A methionine sits in the middle of a helix on our target, phosphoenolpyruvate--glycerone phosphotransferase from Bacillales, with more methionines and acidic residues around it. What should a minibinder set against such a surface? Every structure and outcome here is a computational prediction, and none comes from an assay.

The target's sequence: MAKVSIIVISHSKELADGIVDLVSQTKQEDVAIAAAGGTEDGEIGTSVDRITGAVESVTTEEGVLLLFDIGSALMNAEMALEMLPELEGRITIADAPLVEGAYIAAVEAGMGKTLEEVKKAAESAKEWKKIED

The starting binder: NEEEEDDEELSPEQRIKRIIQREMYKIVMILIKFLLKLIKKKGSPALNKIIKRLEKLKKFLEKNPQLEISFYFNVLKYLKYAYKKYKAQ

Predicted structure:
Amino acid sequence: MAKVSIIVISHSKELADGIVDLVSQTKQEDVAIAAAGGTEDGEIGTSVDRITGAVESVTTEEGVLLLFDIGSALMNAEMALEMLPELEGRITIADAPLVEGAYIAAVEAGMGKTLEEVKKAAESAKEWKKIED
Amino acid sequence: NEEEEDDEELSPEQRIKRIIQREMYKIVMILIKFLLKLIKKKGSPALNKIIKRLEKLKKFLEKNPQLEISFYFNVLKYLKYAYKKYKAQ
């Protein structure tokens, strides 16, 4: 049974790859996660082509959640989605902390949650306190 | 010698990047405005999503006039896509 897939978008290739590696150590085997970091030349930035390529590399039946880091990454992600009209309604972007959001998204996706539930779970990481009293 | 603050003067490469960023901004803005004019004149409802994106891009660029060069290439890719959709109508 397909699960929600996760795309990690970052201005840094190494950061996106590292987050995918970190999350992949604990996620369910059937949860797809892919990185879209840096430019085609490996420089700092984001690439519409790398974002669309990452989306095409994962299963899309249960939906795809996009997470992004900073700056223009949101605008690039939104442009990339418009260039994939066949996937309209199956892809959404979360406003979440990148690392914590990716981790929780993978956990919730592994539980078979819907795209909307996975998105909300990832976004809830904005409220987490890492330091307890 | 025309040294600048704390030796953090931009390298020649960094100065060239800033010039390219400014020129790319100008070119992209001209193309966005031109394409908006073309698409609005056609008046096809199928192009409404593209119109909204182009207007959002215009505002985003006006608020952020010095973006990374890679961003401008991404915009150019989107403008190519938008022009193709325009021609298909």
């Amino acid at each position: 049974m397909a699960k929600v897939s996760i795309i990690v978008i970052s201005h840094s290739k190494e950061l996106a790859d590292g987050i995918v590696d970190l999350v992949s150590q604990t996620k369910q085997e059937d949860v797809a996660i892919a990185a879209a970091g840096g430019t085609e030349d490996g420089e700092i930035g984001t690439s519409v082509d790398r974002i669309t390529g990452a989306v095409e590399s994962v299963t899309t039946e249960e939906g795809v959640l996009l997470l992004f880091d900073i700056g223009s990454a949101l605008m690039n992600a939104e442009m990339a989605l418009e260039m994939l009209p066949e996937l309209e309604g199956r892809i959404t972007i979360a406003d979440a902390p990148l690392v914590e959001g990716a981790y929780i998204a993978a956990v919730e996706a592994g539980m078979g949650k819907t795209l909307e539930e996975v998105k909300k779970a990832a976004e809830s990481a904005k409220e987490w306190k890492k330091i307890e009293d | 010698n025309e040294e600048e603050e704390d030796d953090e003067e931009l390298s020649p490469e960094q100065r060239i990047k800033r010039i390219i960023q400014r020129e790319m901004y100008k070119i992209v803005m001209i193309l966005i405005k031109f394409l908006l004019k073309l698409i609005k004149k056609k008046g096809s409802p199928a192009l409404n999503k593209i119109i909204k994106r182009l207007e959002k891009l215009k505002k985003f660029l006006e608020k952020n006039p010095q973006l990374e060069i890679s961003f401008y290439f991404n915009v150019l890719k989107y403008l190519k896509y938008a022009y193709k959709k325009y021609k298909a109508q």

That central residue is the target's Met79, flanked by Met75 and Met83. The binder covers them with its third and fourth helices, while its lysines and an arginine meet the target's Asp49, Glu78, Glu82 and Glu88. Each round makes its substitutions in the binder, starting from the best design so far.

True or false: Leu57 to Ile changes binding very little? False; predicted binding improves. Both side chains reach from the third helix to the target's Met75 and Met79, so the contacts alone do not explain the gain. Isoleucine branches closer to the backbone and may fit these methionines more snugly. We carry Ile57 forward.

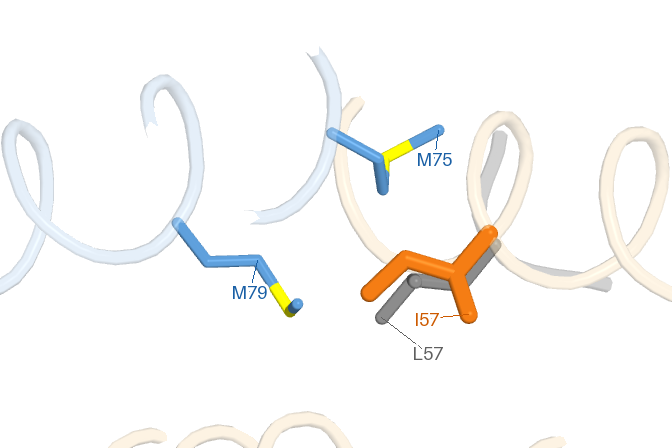
Leu57 to Ile is shown with the old side chain in gray, the new one in orange, and the target's Met75 and Met79 in blue. Throughout, dashed lines are the polar contacts of just the one model drawn; the text goes by what most predictions agree on, which may be fewer bonds.

Does Leu61 to Ile, together with Tyr81 to Trp, undermine the best design so far? No, it is predicted to build on it. Position 61 has no lasting target contact either way. On the fourth helix, Trp81 gives up tyrosine's hydrogen bond to the backbone of the target's Glu82, but still lies against Glu82 and Met83 and now reaches Pro85. The broader ring may help, though the substitutions are not tested separately. We keep both.

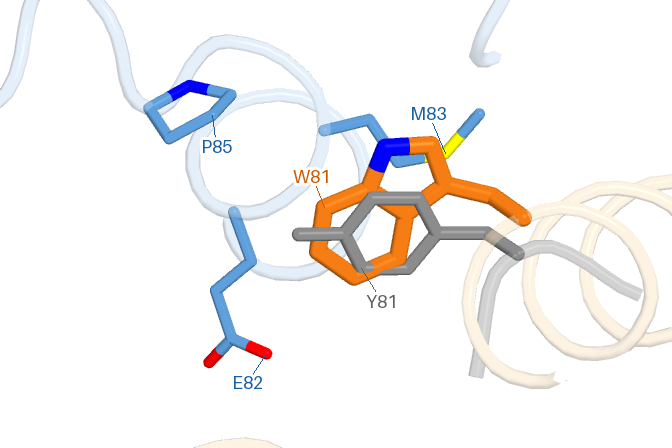
Tyr81 to Trp appears beside the target's Glu82, Met83 and Pro85.

True or false: Arg53 to Ser with Val75 to Ile costs some binding? True, much predicted binding is lost. Arg53, on the third helix, forms salt bridges with the target's Glu78 and Glu82, whereas serine offers only a hydrogen bond to Glu82. The binder's Ile75 touches the target's Met79 as valine does, so the missing charge seems the likelier cause.

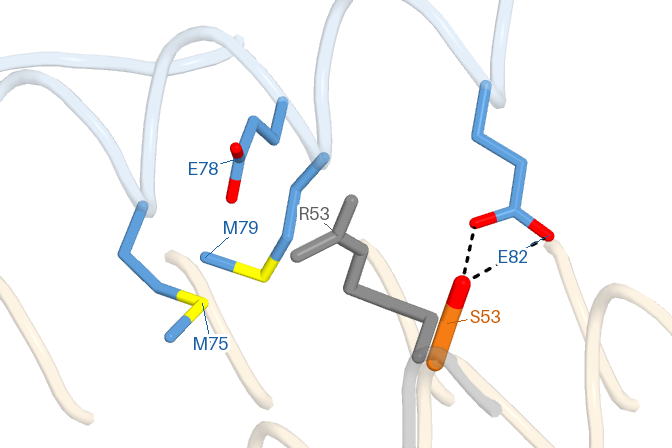
Arg53 to Ser is drawn with the target's Met75, Glu78, Met79 and Glu82.

With Glu68 to Leu and Lys85 to Arg, does the binder hold more tightly or more loosely? Far more loosely, the prediction says. Glu68, in a binder loop, grazes the target's His11, Ile44 and Gly45, while leucine finds no stable partner. Arg85 gives the fourth helix a new contact with the target's Pro85, but the binder's Val75 parts from Met79. These modest shifts hardly explain so large a drop.

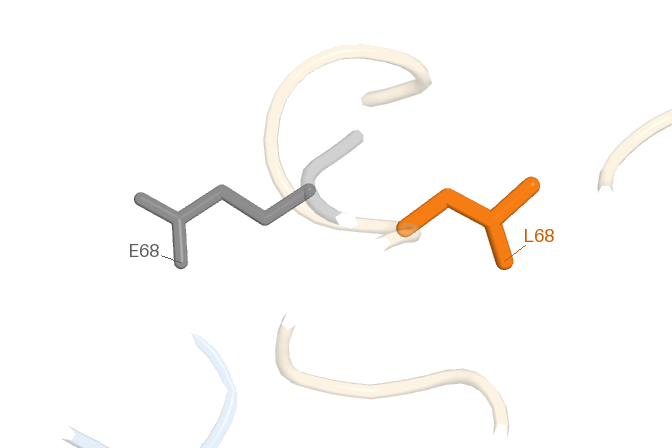
Glu68 to Leu is shown with the old binder laid onto the new pose and no target residue near enough to draw.

How do Lys56 to Val and Val75 to Trp affect recognition of the target? Predicted recognition suffers badly. Beforehand, Lys56 on the third helix brushes the target's Met75, and Val75 on the fourth rests on Met79. Tryptophan may be too bulky there, but the variant cannot be placed reliably, so its contacts are unknown.

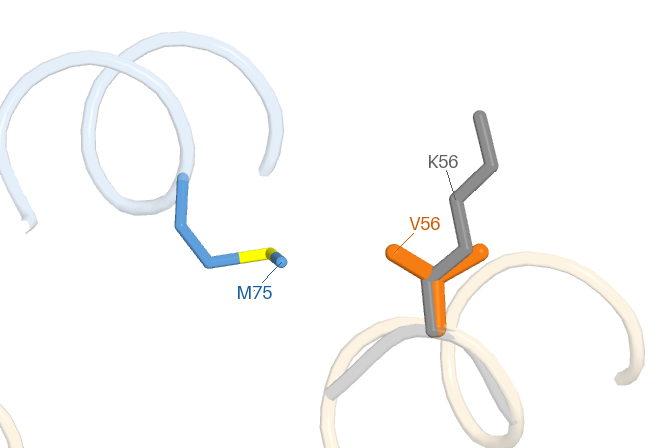
Lys56 to Val appears near the target's Met75, with the variant laid onto the earlier design's pose.

True or false: Ile57 to Trp with Glu68 to Asp makes little difference? False; computed binding deteriorates sharply, and no dependable arrangement of the complex emerges. A large ring may not fit where Ile57 meets the target's Met75 and Met79, although shortening the loop's acidic side chain could also contribute.

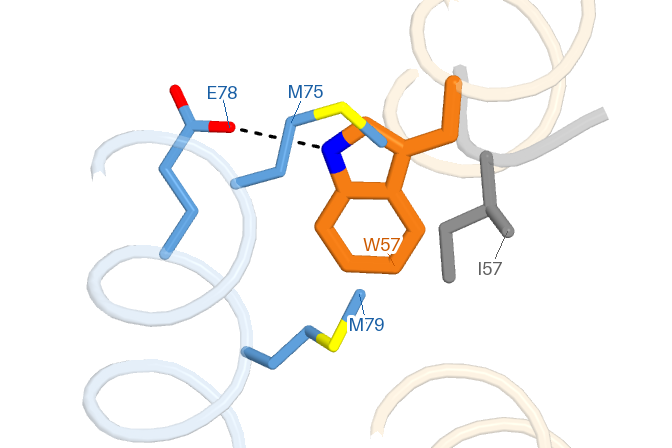
Ile57 to Trp is shown with the target's Met75, Glu78 and Met79.

Do Phe60 to Asn and Val75 to Ser undermine what already works? Yes, predicted binding weakens. Phe60, on the third helix, covers the target's Ser72 and Met75, but asparagine reaches only Met75. The binder's Ser75 scarcely meets the target's Met79. Smaller, polar side chains probably cover these methionines poorly, and a new hydrogen bond from the binder's Ser70 to the target's Thr46 backbone does not make up the difference.

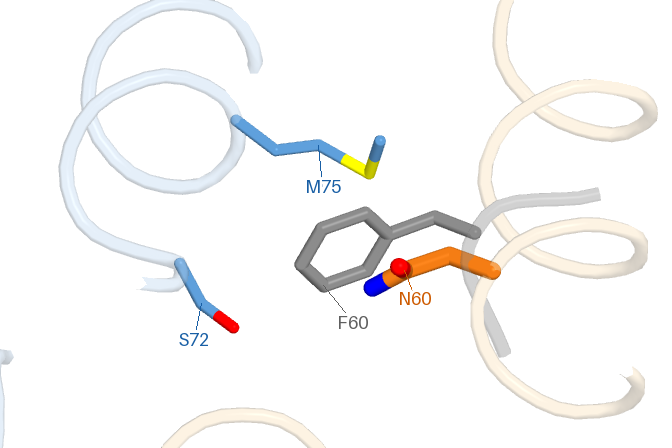
Phe60 to Asn appears beside the target's Ser72 and Met75.

True or false: Phe60 to Leu with Tyr78 to Arg sacrifices binding? True, and the predicted loss is large. Tyr78, on the fourth helix, lies on the target's Met79 and Met83 and hydrogen-bonds to Glu82. Both substitutions remove aromatic rings from the methionine patch, a plausible cause, but there is no trustworthy model of the new contacts.

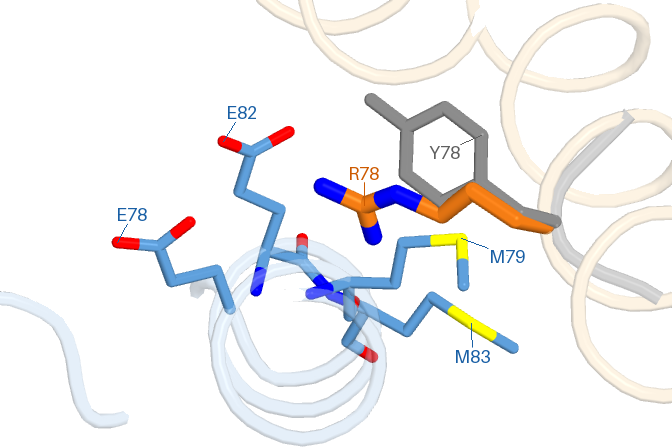
Tyr78 to Arg is drawn with the target's Glu78, Met79, Glu82 and Met83, with the variant laid onto the earlier design's pose.

Can you tell me whether Ile57 to Leu with Phe71 to Tyr tightens or loosens the hold? It loosens greatly in the prediction. Leu57 keeps the target's Met79 but loses Met75. On the fourth helix, Tyr71 retains phenylalanine's contacts with the target's Ser72, Met75 and Asn76 and adds Met79. The first round suggests that leucine bears some blame; tyrosine's hydroxyl may also be costly to bury.

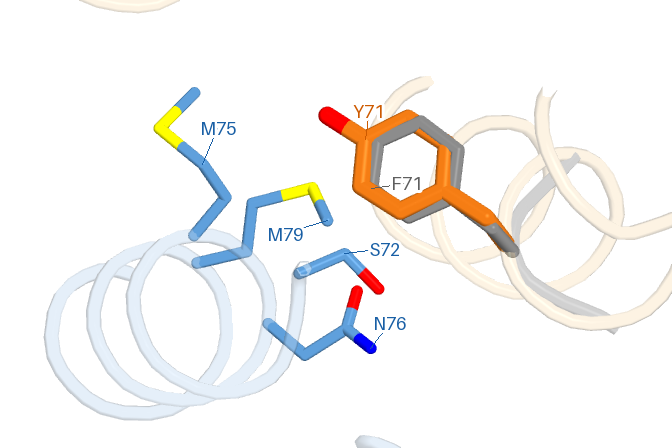
Phe71 to Tyr is shown among the target's Ser72, Met75, Asn76 and Met79.

What do Glu8 to Ala and Arg53 to Gln do to recognition? Modelled recognition falls steeply. Position 8, in the first helix, has no steady partner before or after. Gln53 still touches the target's Glu82, but a neutral amide cannot replace arginine's salt bridges to Glu78 and Glu82, which again suggests that charge matters here.

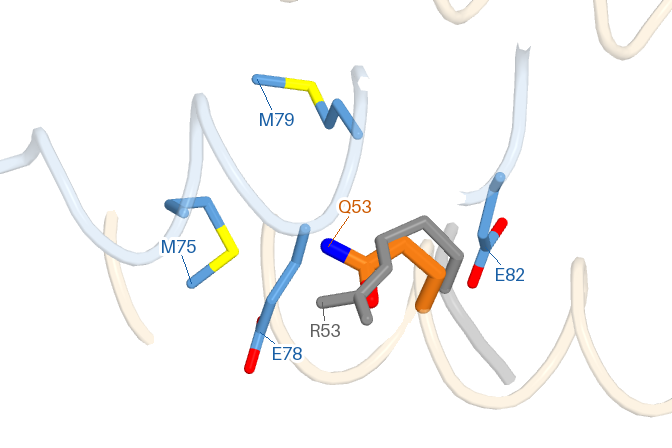
Arg53 to Gln appears with the target's Met75, Glu78, Met79 and Glu82.

True or false: Glu68 to Ser with Val75 to Met leaves binding much the same? False; it is predicted to be far weaker. Ser68 loses glutamate's light touch on the target, and the binder's new methionine, despite its length, only skims the target's Met79. The binder's Asn74 also loses its hydrogen bond to the target's Asn76, so the fourth helix may sit less well.

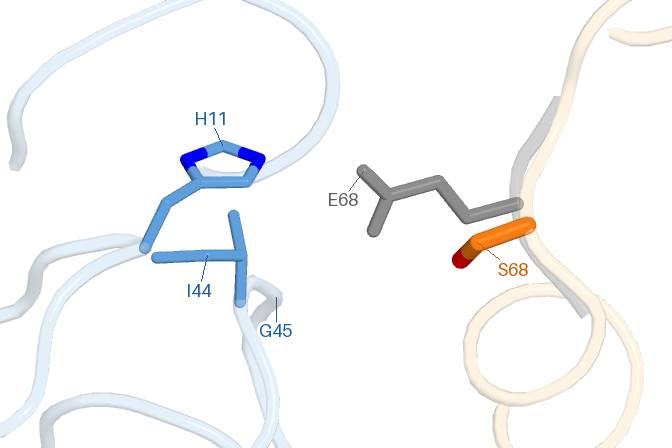
Glu68 to Ser is drawn near the target's His11, Ile44 and Gly45.

Do Glu68 to His and Phe71 to Trp undercut the best design so far? Yes, severely, by prediction. His68 gains a hydrogen bond to the target's Glu43, but Trp71 loses touch with Asn76. The binder's Asn74 loses its bond to that same asparagine, and its Val75 leaves the target's Met79. Perhaps the larger ring pushes its neighbours out of place.

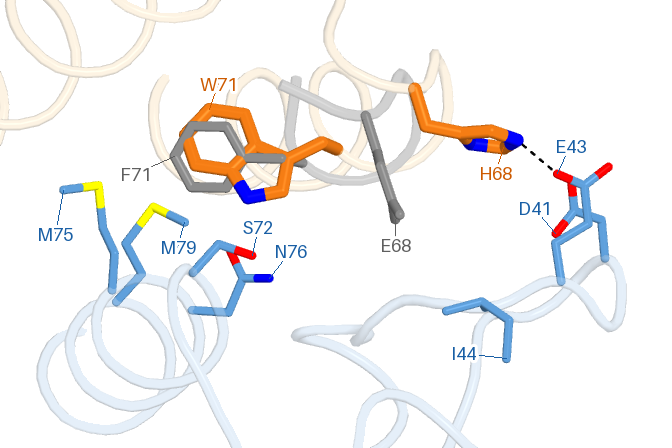
Phe71 to Trp and Glu68 to His are shown with the target's Asp41, Glu43, Ile44, Ser72, Met75, Asn76 and Met79.

True or false: Ile57 to Met with Tyr78 to Phe gives up some binding? True, computed binding declines. Met57 holds the target's Met79 but not Met75. Phe78 still covers the target's Met79 and Met83, yet lacks the hydroxyl that bonds to Glu82. Either loss could account for the result.

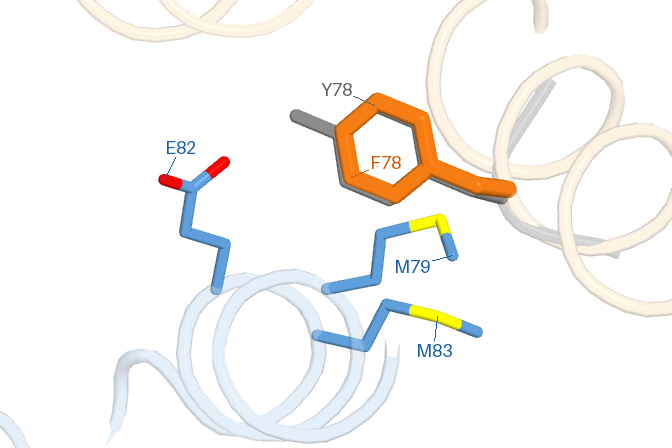
Tyr78 to Phe appears against the target's Met79, Glu82 and Met83.

Is binding tighter or looser after Arg53 to Asn and Phe71 to Leu? It is expected to be much looser, and the binder's position becomes uncertain. Asparagine lacks the charge that pairs with the target's Glu78 and Glu82, and leucine lacks the ring that covers its Ser72, Met75 and Asn76. Both may matter.

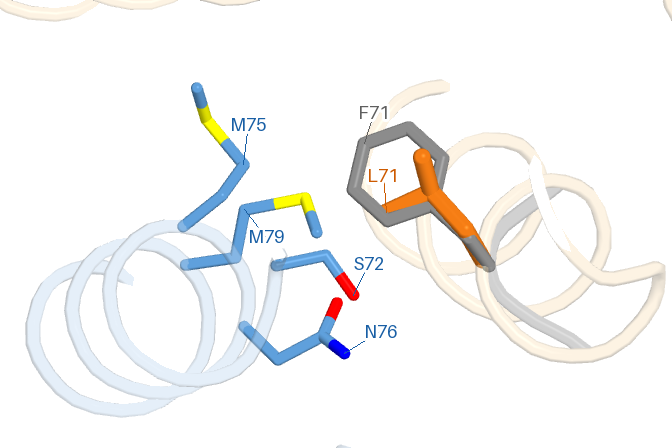
Phe71 to Leu is drawn with the target's Ser72, Met75, Asn76 and Met79.

How does recognition respond to Glu23 to Leu and Phe73 to Lys? Predicted recognition improves. Position 23, in the second helix, makes no sustained target contact in either form. Neither does Phe73 in the fourth, but Lys73 forms a salt bridge with Asp41 in a target loop. That pairing is the likelier source of the gain, though Leu23 could act indirectly. We carry both forward.

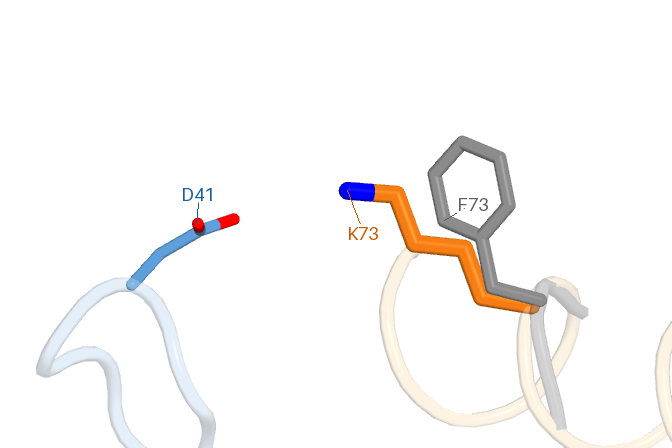
Phe73 to Lys is shown beside the target's Asp41.

True or false: Tyr78 to Lys hardly alters binding? False; predicted binding drops a long way. Lysine still touches the target's Met79 and Met83, and replaces tyrosine's packing and hydrogen bond at Glu82 with a salt bridge. This substitution comes alone, so the loss belongs to it. A flexible, charged chain is presumably a poor substitute for a flat ring over methionines.

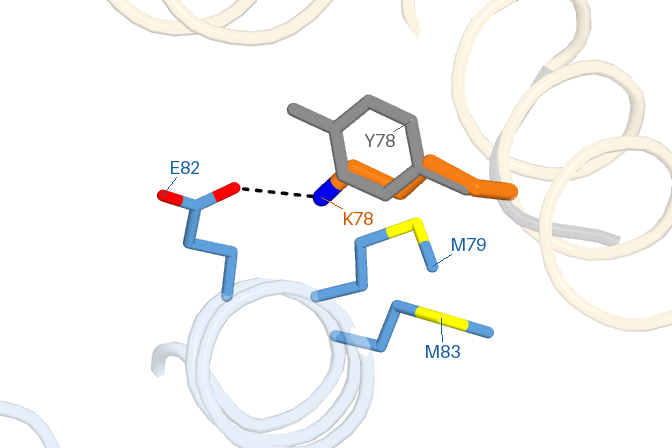
Tyr78 to Lys appears with the target's Met79, Glu82 and Met83.

The best design overall carries Glu23 to Leu, Leu57 to Ile, Leu61 to Ile, Phe73 to Lys and Tyr81 to Trp. Its complex is modelled with confidence, and it is predicted to bind far better than the start.

Its sequence: NEEEEDDEELSPEQRIKRIIQRLMYKIVMILIKFLLKLIKKKGSPALNKIIKRLEKIKKFIEKNPQLEISFYKNVLKYLKWAYKKYKAQ

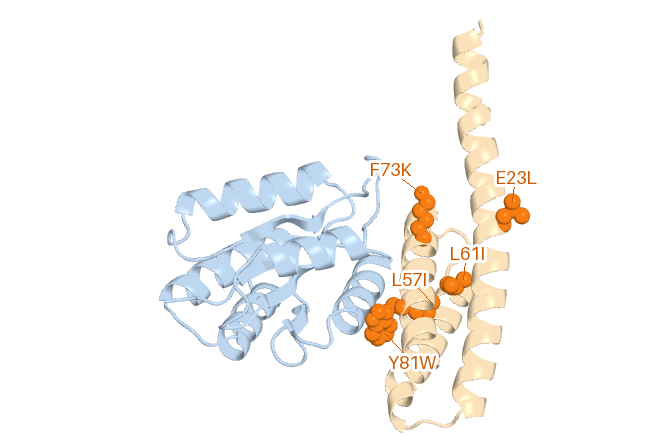
The whole final complex shows the target in pale blue, the binder in pale orange, and the side chains that differ from the start as orange spheres.

So what does this target want? Over its methionines, the predictions favor closely fitted hydrophobic side chains: the binder's branched Ile57 and small Val75, with aromatic Phe60, Phe71, Tyr78 and Trp81. The binder's Asn74 adds hydrogen bonds to the target's Asn76 and the backbone of Thr46 and Val48. Around the acidic rim they favor positive charge, with Arg53 facing the target's Glu78 and Glu82, Lys73 facing its Asp41, and Lys77 facing its Glu40 and Asp49.

The predictions argue against neutralizing binder position 53, adding bulk at 57, 71 or 75, putting small polar residues at 60 and 75, or replacing Glu68 or Tyr78. Most of these cautions rest on paired substitutions, so the firmest predicted preferences are isoleucine over leucine at 57 and tyrosine over lysine at 78.